Client: My target is an ISAon1 family transposase N-terminal region protein from Muribaculaceae: MKTADAFWQFLPEGLDELFEMVKFEKTDQSYDIWLDEKKKLSDEDFRNPNIVARGYTDYVTVQDYPMRGRPVFLHMRKNKWWDKKDQRDILI

The starting design is a 70-residue minibinder: MILSKKEQKKILKKAEKLGKKNGIPDRDALSFARIMLALHSGKNGTLNLSTFEKAFLKWIRKVKKRRKKQ

Folding the sequences together gives this model.
Amino acid sequence: MKTADAFWQFLPEGLDELFEMVKFEKTDQSYDIWLDEKKKLSDEDFRNPNIVARGYTDYVTVQDYPMRGRPVFLHMRKNKWWDKKDQRDILI
Amino acid sequence: MILSKKEQKKILKKAEKLGKKNGIPDRDALSFARIMLALHSGKNGTLNLSTFEKAFLKWIRKVKKRRKKQ
């Protein structure tokens, strides 16, 4: 998404290493940006056989610093994992 | 997991401190910390001062790695 590159300049440096921008919307009241966590895990977490991918969390909305006076809302979700050993969902 | 206002404030102060130590503008450090607080606020998330620091330093390492490639 080529226009996404411009908007990364307003977000924390390196956040684009962790999240993919999947939707952008300018509304009457705000900028709204949808960010999905990338599927890449560290070698340590990836090697744990008790951890299995389990989709995404629901989107959570967090307000970030305004962009040229217009509020910015980030709609973010993380990869959800199943811990077989502890029998529960976890976030990494 | 739902953190108290006091615990959230501790995390934000820690983010600011770690950011300053590592050449990260306060704006970015606080933004990232607020993002982490939001993402871990649900029933599937676990966030305390220790796990926050671990994840924050992981992010900082990625930022520094990118800076070195330039």
């Amino acid at each position: 998404m080529k226009t996404a590159d411009a908007f990364w300049q307003f977000l924390p440096e390196g956040l684009d290493e962790l999240f993919e921008m999947v939707k952008f919307e300018k509304t009457d009241q705000s900028y709204d940006i949808w960010l999905d966590e990338k599927k890449k895990l560290s070698d340590e977490d990836f090697r744990n056989p008790n951890i299995v991918a389990r989709g995404y969390t629901d989107y959570v909305t967090v307000q970030d610093y305004p962009m040229r006076g217009r509020p910015v809302f980030l709609h973010m979700r993380k990869n959800k994992w199943w811990d077989k050993k502890d029998q529960r969902d976890i976030l990494i | 997991m739902i953190l108290s206002k006091k615990e959230q404030k501790k995390i934000l102060k820690k983010a600011e401190k770690l950011g300053k130590k590592n050449g990260i503008p306060d704006r970015d450090a606080l933004s990232f910390a607020r993002i982490m607080l939001a993402l871990h606020s649900g029933k599937n998330g676990t966030l305390n001062l220790s796990t926050f620091e671990k994840a924050f330093l992981k992010w900082i390492r990625k930022v520094k790695k990118r800076r070195k490639k330039q």

How does it sit on the target?

Consultant: Binder helix 2 runs from the target loops carrying P12 and Y65 across a largely hydrophobic strand surface that includes V62, L74 and M76. Binder helix 3 meets target L18 and an acidic patch of E13, D16 and E17. All structures and effects we discuss are computed, so they are plausible predictions that no measurement has confirmed.

Client: The first trial is R27M/D28N/K62N. Binder R27 rests on target Y65, D28 touches target P12 and hydrogen-bonds to the E13 backbone, and K62 meets target L18. What happens?

Consultant: The modelled interface deteriorates sharply. M27 keeps target Y65 and N62 shifts to target E17, but N28 loses the backbone bond, and binder F32 leaves target L15 and L18. Those losses may explain it, though no single mutation can be blamed.

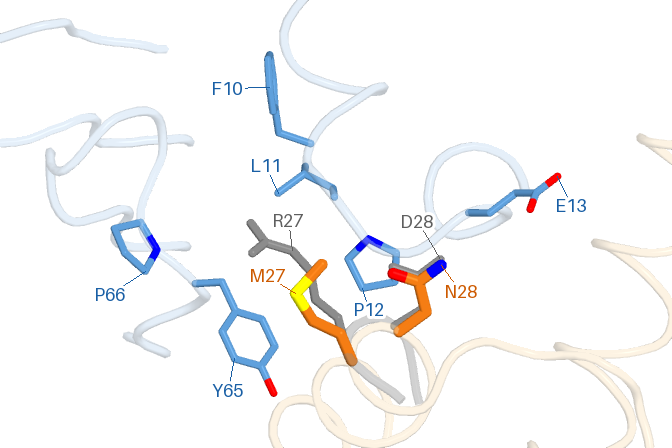
D28N and R27M near target P12, E13 and Y65, with old side chains gray, new ones orange and target residues blue. The close-ups each come from a single predicted structure, whose polar contacts are dashed; only those that persist from model to model count as bonds in the text.

Client: What about S31T/G45M/V63M? S31 sits between target P12 and Y65 and hydrogen-bonds to D64, G45 grazes target L91, and V63 touches target E13.

Consultant: This is predicted to be very harmful. T31 still bonds to target D64 but loses Y65, while M45 and M63 contact target L91 and E13. Binder D28 loses its backbone bond and F32 its leucine contacts, so perhaps the branched threonine shifts helix 2.

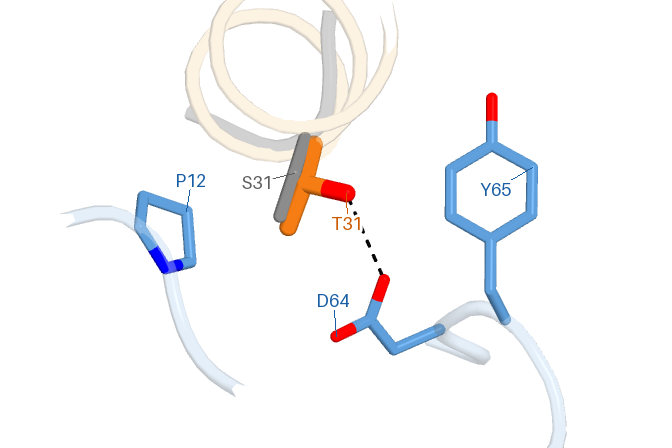
S31T beside target P12, D64 and Y65.

Client: And A38S/L39Y/V63P? A38 touches target V62, L39 nestles among target F19, M76, R77 and K78, and V63 meets target E13.

Consultant: It is predicted to bind far worse. The variant cannot be placed reliably on the target, so contacts offer no explanation. Proline could disrupt helix 3, and tyrosine may fit poorly in the leucine's site.

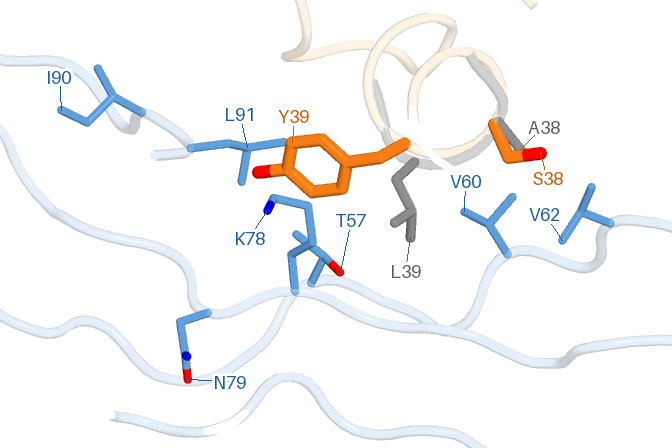
L39Y and A38S, laid onto the earlier design's pose, near target V60, V62 and K78.

Client: Next is K9E/F32M/K62V. K9 has no lasting target contact, F32 lies against target L15 and L18, and K62 also meets that L18.

Consultant: The modelled interface improves, and this becomes the baseline. M32 contacts target P12 and L15, binder V62 meets target E17, and E9 stays out of contact. Flexible methionine may fit beside the target loop better than a rigid ring, but its effect is not isolated.

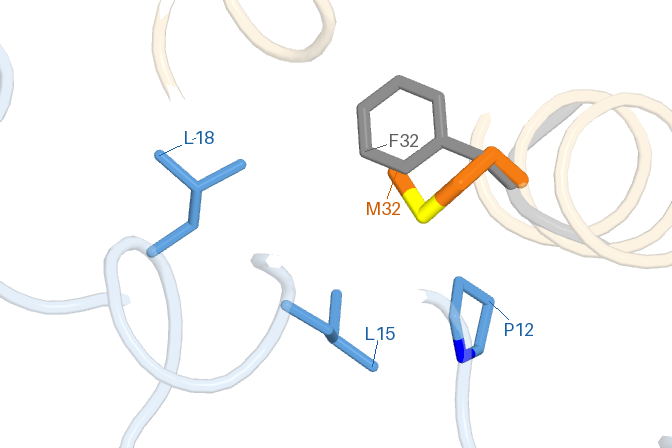
F32M among target P12, L15 and L18.

Client: On that baseline, what does A38M/H40S/R66Y do? A38 touches target V62, H40 brushes target K78, and R66 forms salt bridges with target D16 and E17.

Consultant: It is expected to reduce affinity. M38 adds target V60, S40 has no steady partner, and Y66 leans on target E13. Losing the salt bridges is a likely cost, as is binder L39 slipping off target F19.

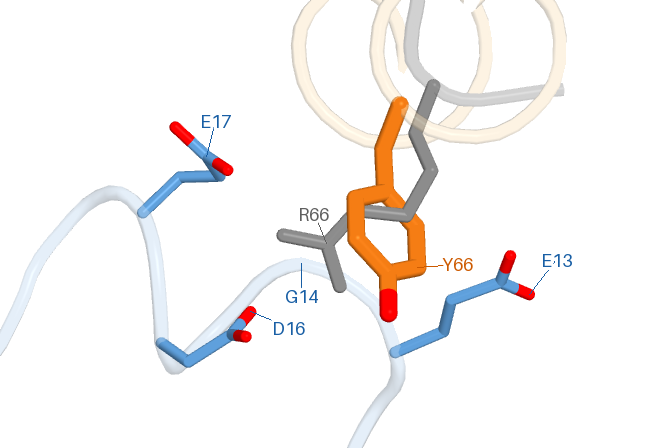
R66Y near target E13, D16 and E17.

Client: How about L30Y/S31Q/K58N? L30 and K58 only graze target Y65 and I92, respectively, while S31 contacts target P12, D64 and Y65.

Consultant: That is predicted to be deleterious. Q31 keeps the serine's partners, Y30 makes no stable contact, and N58 brushes target L18. Binder N44 loses target L91, but the contacts give no clear cause.

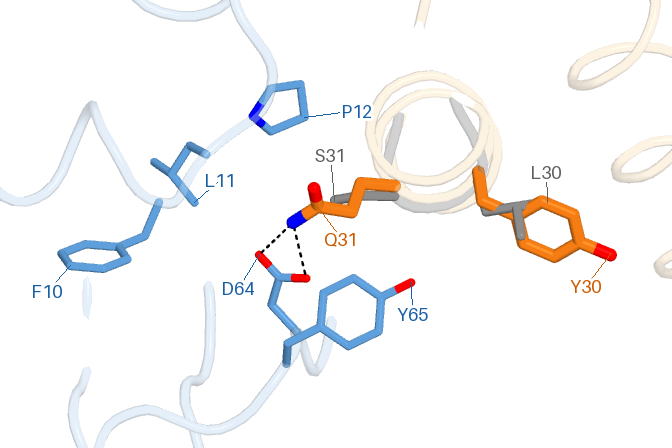
S31Q and L30Y near target P12, D64 and Y65.

Client: S31N/G45L changes the same serine, bonded to target D64, and the glycine beside target L91. How does it fare?

Consultant: A large drop in affinity is expected. N31 keeps only target Y65, L45 finds no steady partner, and binder D28 comes away from target P12 and E13. Threonine, glutamine and asparagine all appear in poorer variants, suggesting that this spot suits serine's small size.

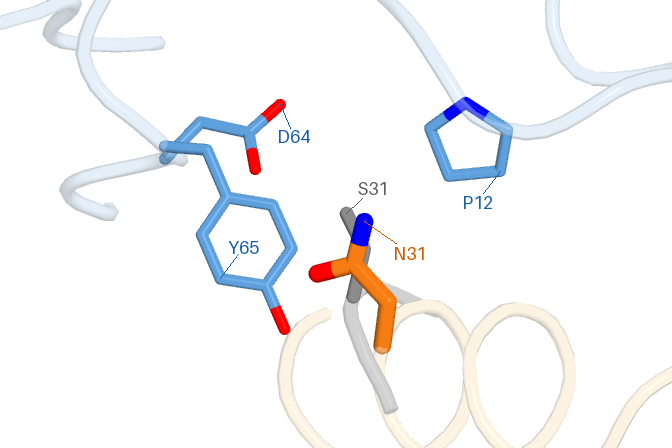
S31N beside target P12, D64 and Y65.

Client: Then N44P/W59Y/R66K? N44 touches target L91, W59 hydrogen-bonds to the target E13 backbone and contacts L18, and R66 pairs with target D16 and E17.

Consultant: The combination is predicted to be neutral, so the baseline stays. Y59 keeps the backbone bond, and K66 bridges to target D16 while touching E17. Binder I35 and V62 gain target L15 and L18, respectively, but P44 loses target L91. Gains and losses may cancel.

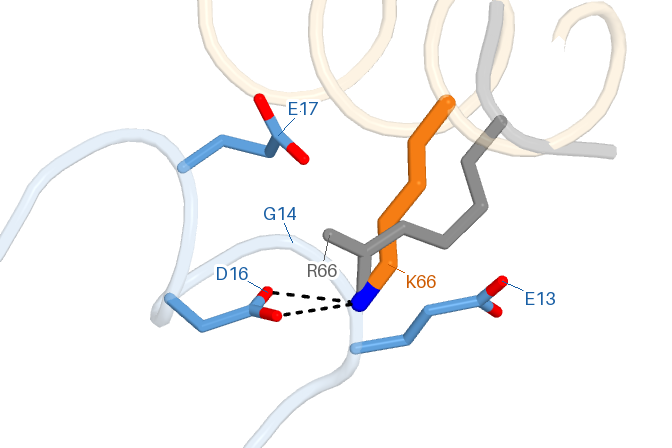
R66K near target E13, D16 and E17.

Client: What of L39V/V63T? L39 reaches target F19, M76 and K78, and V63 rests on target E13.

Consultant: The pair is predicted to bind worse. T63 adds a hydrogen bond to the target E13 backbone, but V39 falls short of target F19. The new bond probably cannot repay the lost hydrophobic packing.

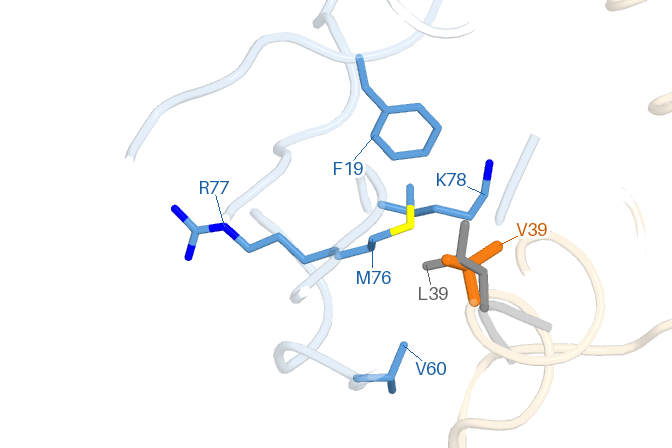
L39V among target F19, M76 and K78.

Client: And R66S/R67M? R66 makes salt bridges to target D16 and E17, and R67 to target E13.

Consultant: Here the modelled interface deteriorates greatly. S66 hydrogen-bonds to target E13, which M67 merely grazes. Neither carries a charge, so the likely cause is that the acidic patch loses its positive partners.

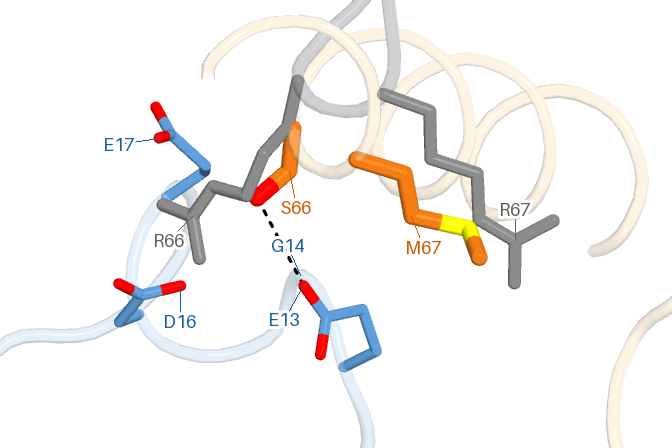
R66S and R67M facing target E13, D16 and E17.

Client: What does L39A/K54E do? L39 contacts target F19, M76 and K78, whereas K54 has no steady target partner.

Consultant: It is predicted to be strongly deleterious. A39 retains only target K78, and E54 stays out of contact. Alanine probably leaves even more hydrophobic surface uncovered than valine, though the charge reversal could also contribute.

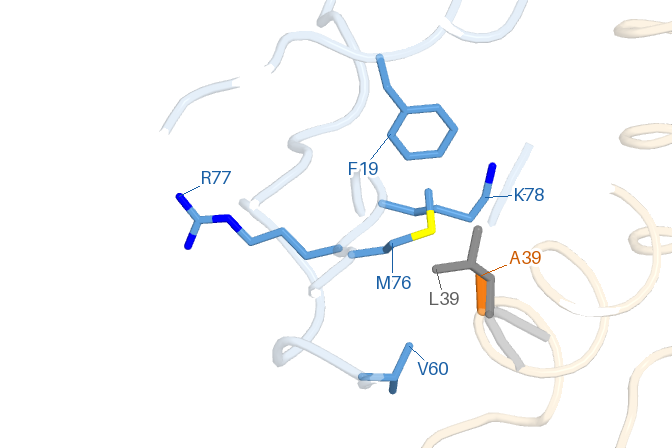
L39A among target F19, M76 and K78.

Client: How about R34L/R67I? In this baseline R34 only brushes target V62 and Y65, while R67 forms a salt bridge with target E13.

Consultant: Predicted binding is much worse. L34 hardly reaches target V62, I67 loses contact, and binder S31 leaves target Y65. Binder R66 picks up target E13, apparently without compensating. Shorter, nonpolar side chains seem poor substitutes for these arginines.

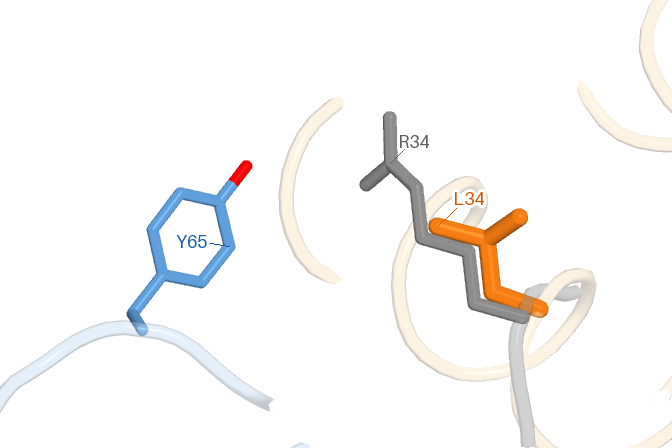
R34L beside target Y65.

Client: Next is W59Y/R66K, with N44 kept. Again, W59 meets target L18 and the E13 backbone, and R66 pairs with target D16 and E17.

Consultant: This is expected to enhance affinity, and it becomes the baseline. Y59 holds the backbone bond and K66 the bridge to target D16. Binder V62 takes over target L18 and I35 gains target L15, so the smaller ring may let its neighbours settle, although the two mutations are not separated. The neutral trial differs only by N44P, implying that proline cancels the benefit, perhaps by losing target L91.

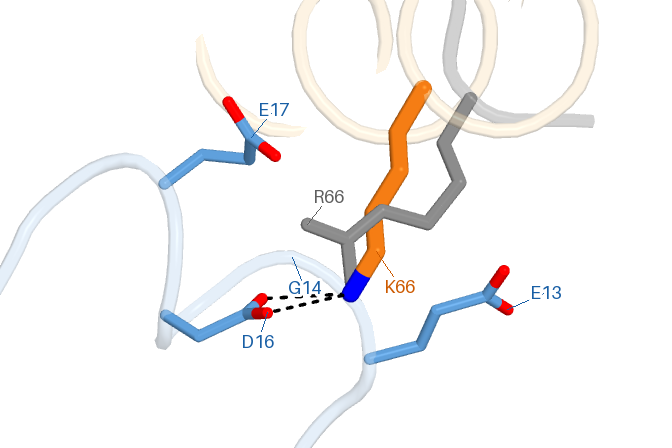
R66K facing target E13, D16 and E17.

Client: From there, what about R27F/D28F/M32L? R27 lies on target Y65, D28 touches target P12 and bonds to the E13 backbone, and M32 meets target L15.

Consultant: The set is predicted to be very harmful. F27 keeps target Y65, F28 contacts target L11 and P12, and L32 moves to that proline. Phenylalanine cannot make the aspartate's hydrogen bond, and binder I35 loses target L15 and L74, suggesting that helix 2 sits less well.

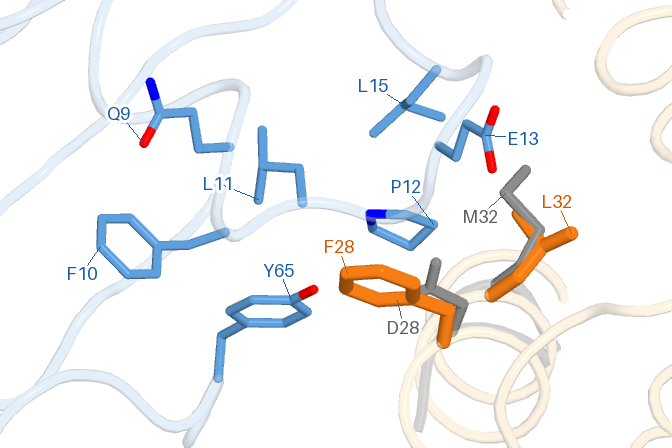
D28F and M32L near target L11, P12, E13 and L15.

Client: And R27F/R34W? Both arginines engage target Y65, R27 by packing and R34 by a hydrogen bond.

Consultant: The modelled interface deteriorates severely. F27 still touches the tyrosine, but W34 has no stable contact, and binder S31 loses target D64 and Y65. The bulky rings may upset this polar network.

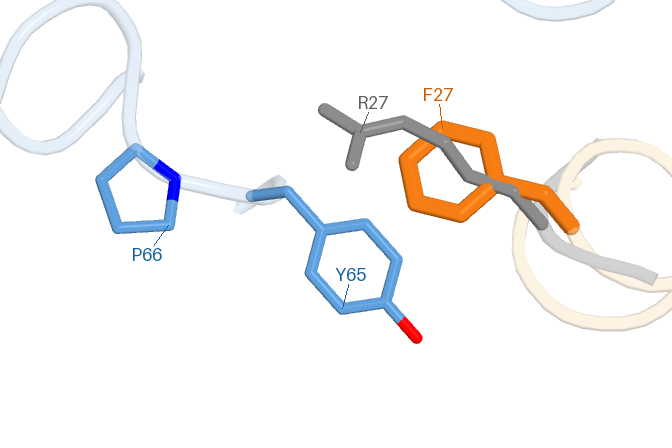
R27F beside target Y65 and P66.

Client: What happens with I35L/L39Y/K66R? I35 covers target L15, L74 and M76, L39 meets target F19, M76, R77 and K78, and K66 bridges to target D16.

Consultant: It is expected to reduce affinity greatly. L35 adds target V62, and R66 keeps the bridge. Y39 hydrogen-bonds to target T57 and the K78 backbone but abandons F19 and M76. New polar contacts probably do not replace that hydrophobic fit.

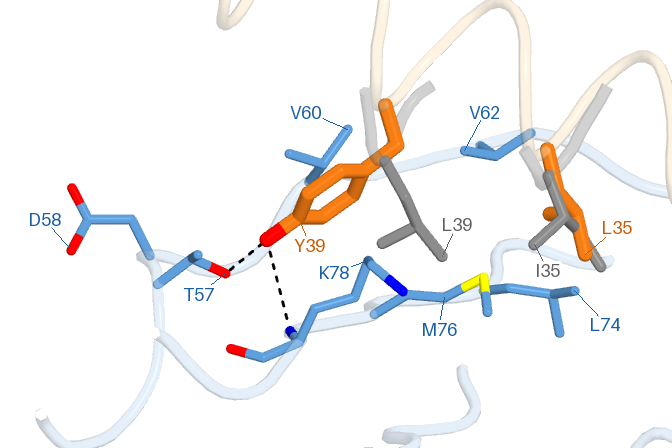
L39Y and I35L near target T57, V62, M76 and K78.

Client: And L39E/R61N/K66R? L39 sits by target F19 and M76, R61 has no steady target contact, and K66 pairs with target D16.

Consultant: This is predicted to be harmful. R66 bridges to target D16 and E17, and N61 remains out of contact. E39 keeps only target K78, without a salt bridge, so a carboxylate seems ill suited to this mostly nonpolar site.

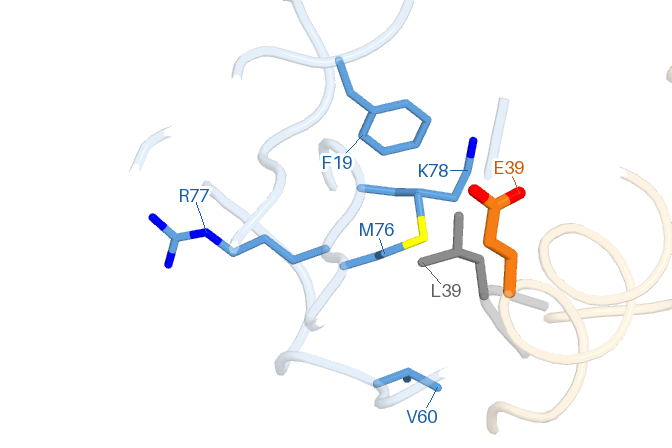
L39E among target F19, M76 and K78.

Client: Which design is best overall?

Consultant: The one carrying K9E/F32M/W59Y/K62V/R66K, which has a confidently modelled interface and is predicted to bind far better than the start: MILSKKEQEKILKKAEKLGKKNGIPDRDALSMARIMLALHSGKNGTLNLSTFEKAFLKYIRVVKKKRKKQ

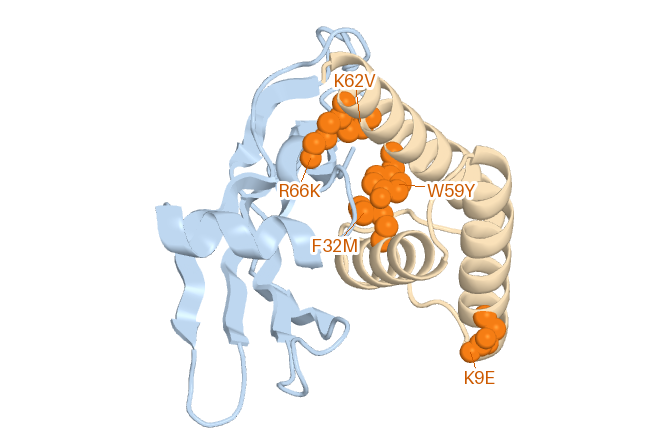
The whole final complex, with the target pale blue, the binder pale orange and side chains that differ from the start as orange spheres.

Client: So what does this target want from a binder?

Consultant: The predictions favor a hydrophobic centre with polar edges, though grouped mutations leave individual roles inferred. At the centre, binder M32 and I35 cover target L15, L74 and M76 between them, and L39 reaches target F19. Every variant with a smaller, aromatic or charged residue at binder position 39 fares worse.

Beside the target loops, they favor binder D28 bonding to the target E13 backbone, a small S31 bonding to target D64, and R27 and R34 around target Y65. On helix 3, they favor Y59 as a hydrogen-bond donor, a compact V62 against target L18, and positive residues at 66 and 67 facing the acidic patch.

They argue against removing those charges, placing bulky aromatics at binder positions 27, 28 or 34, enlarging S31, or putting proline at 44, where asparagine contacts target L91.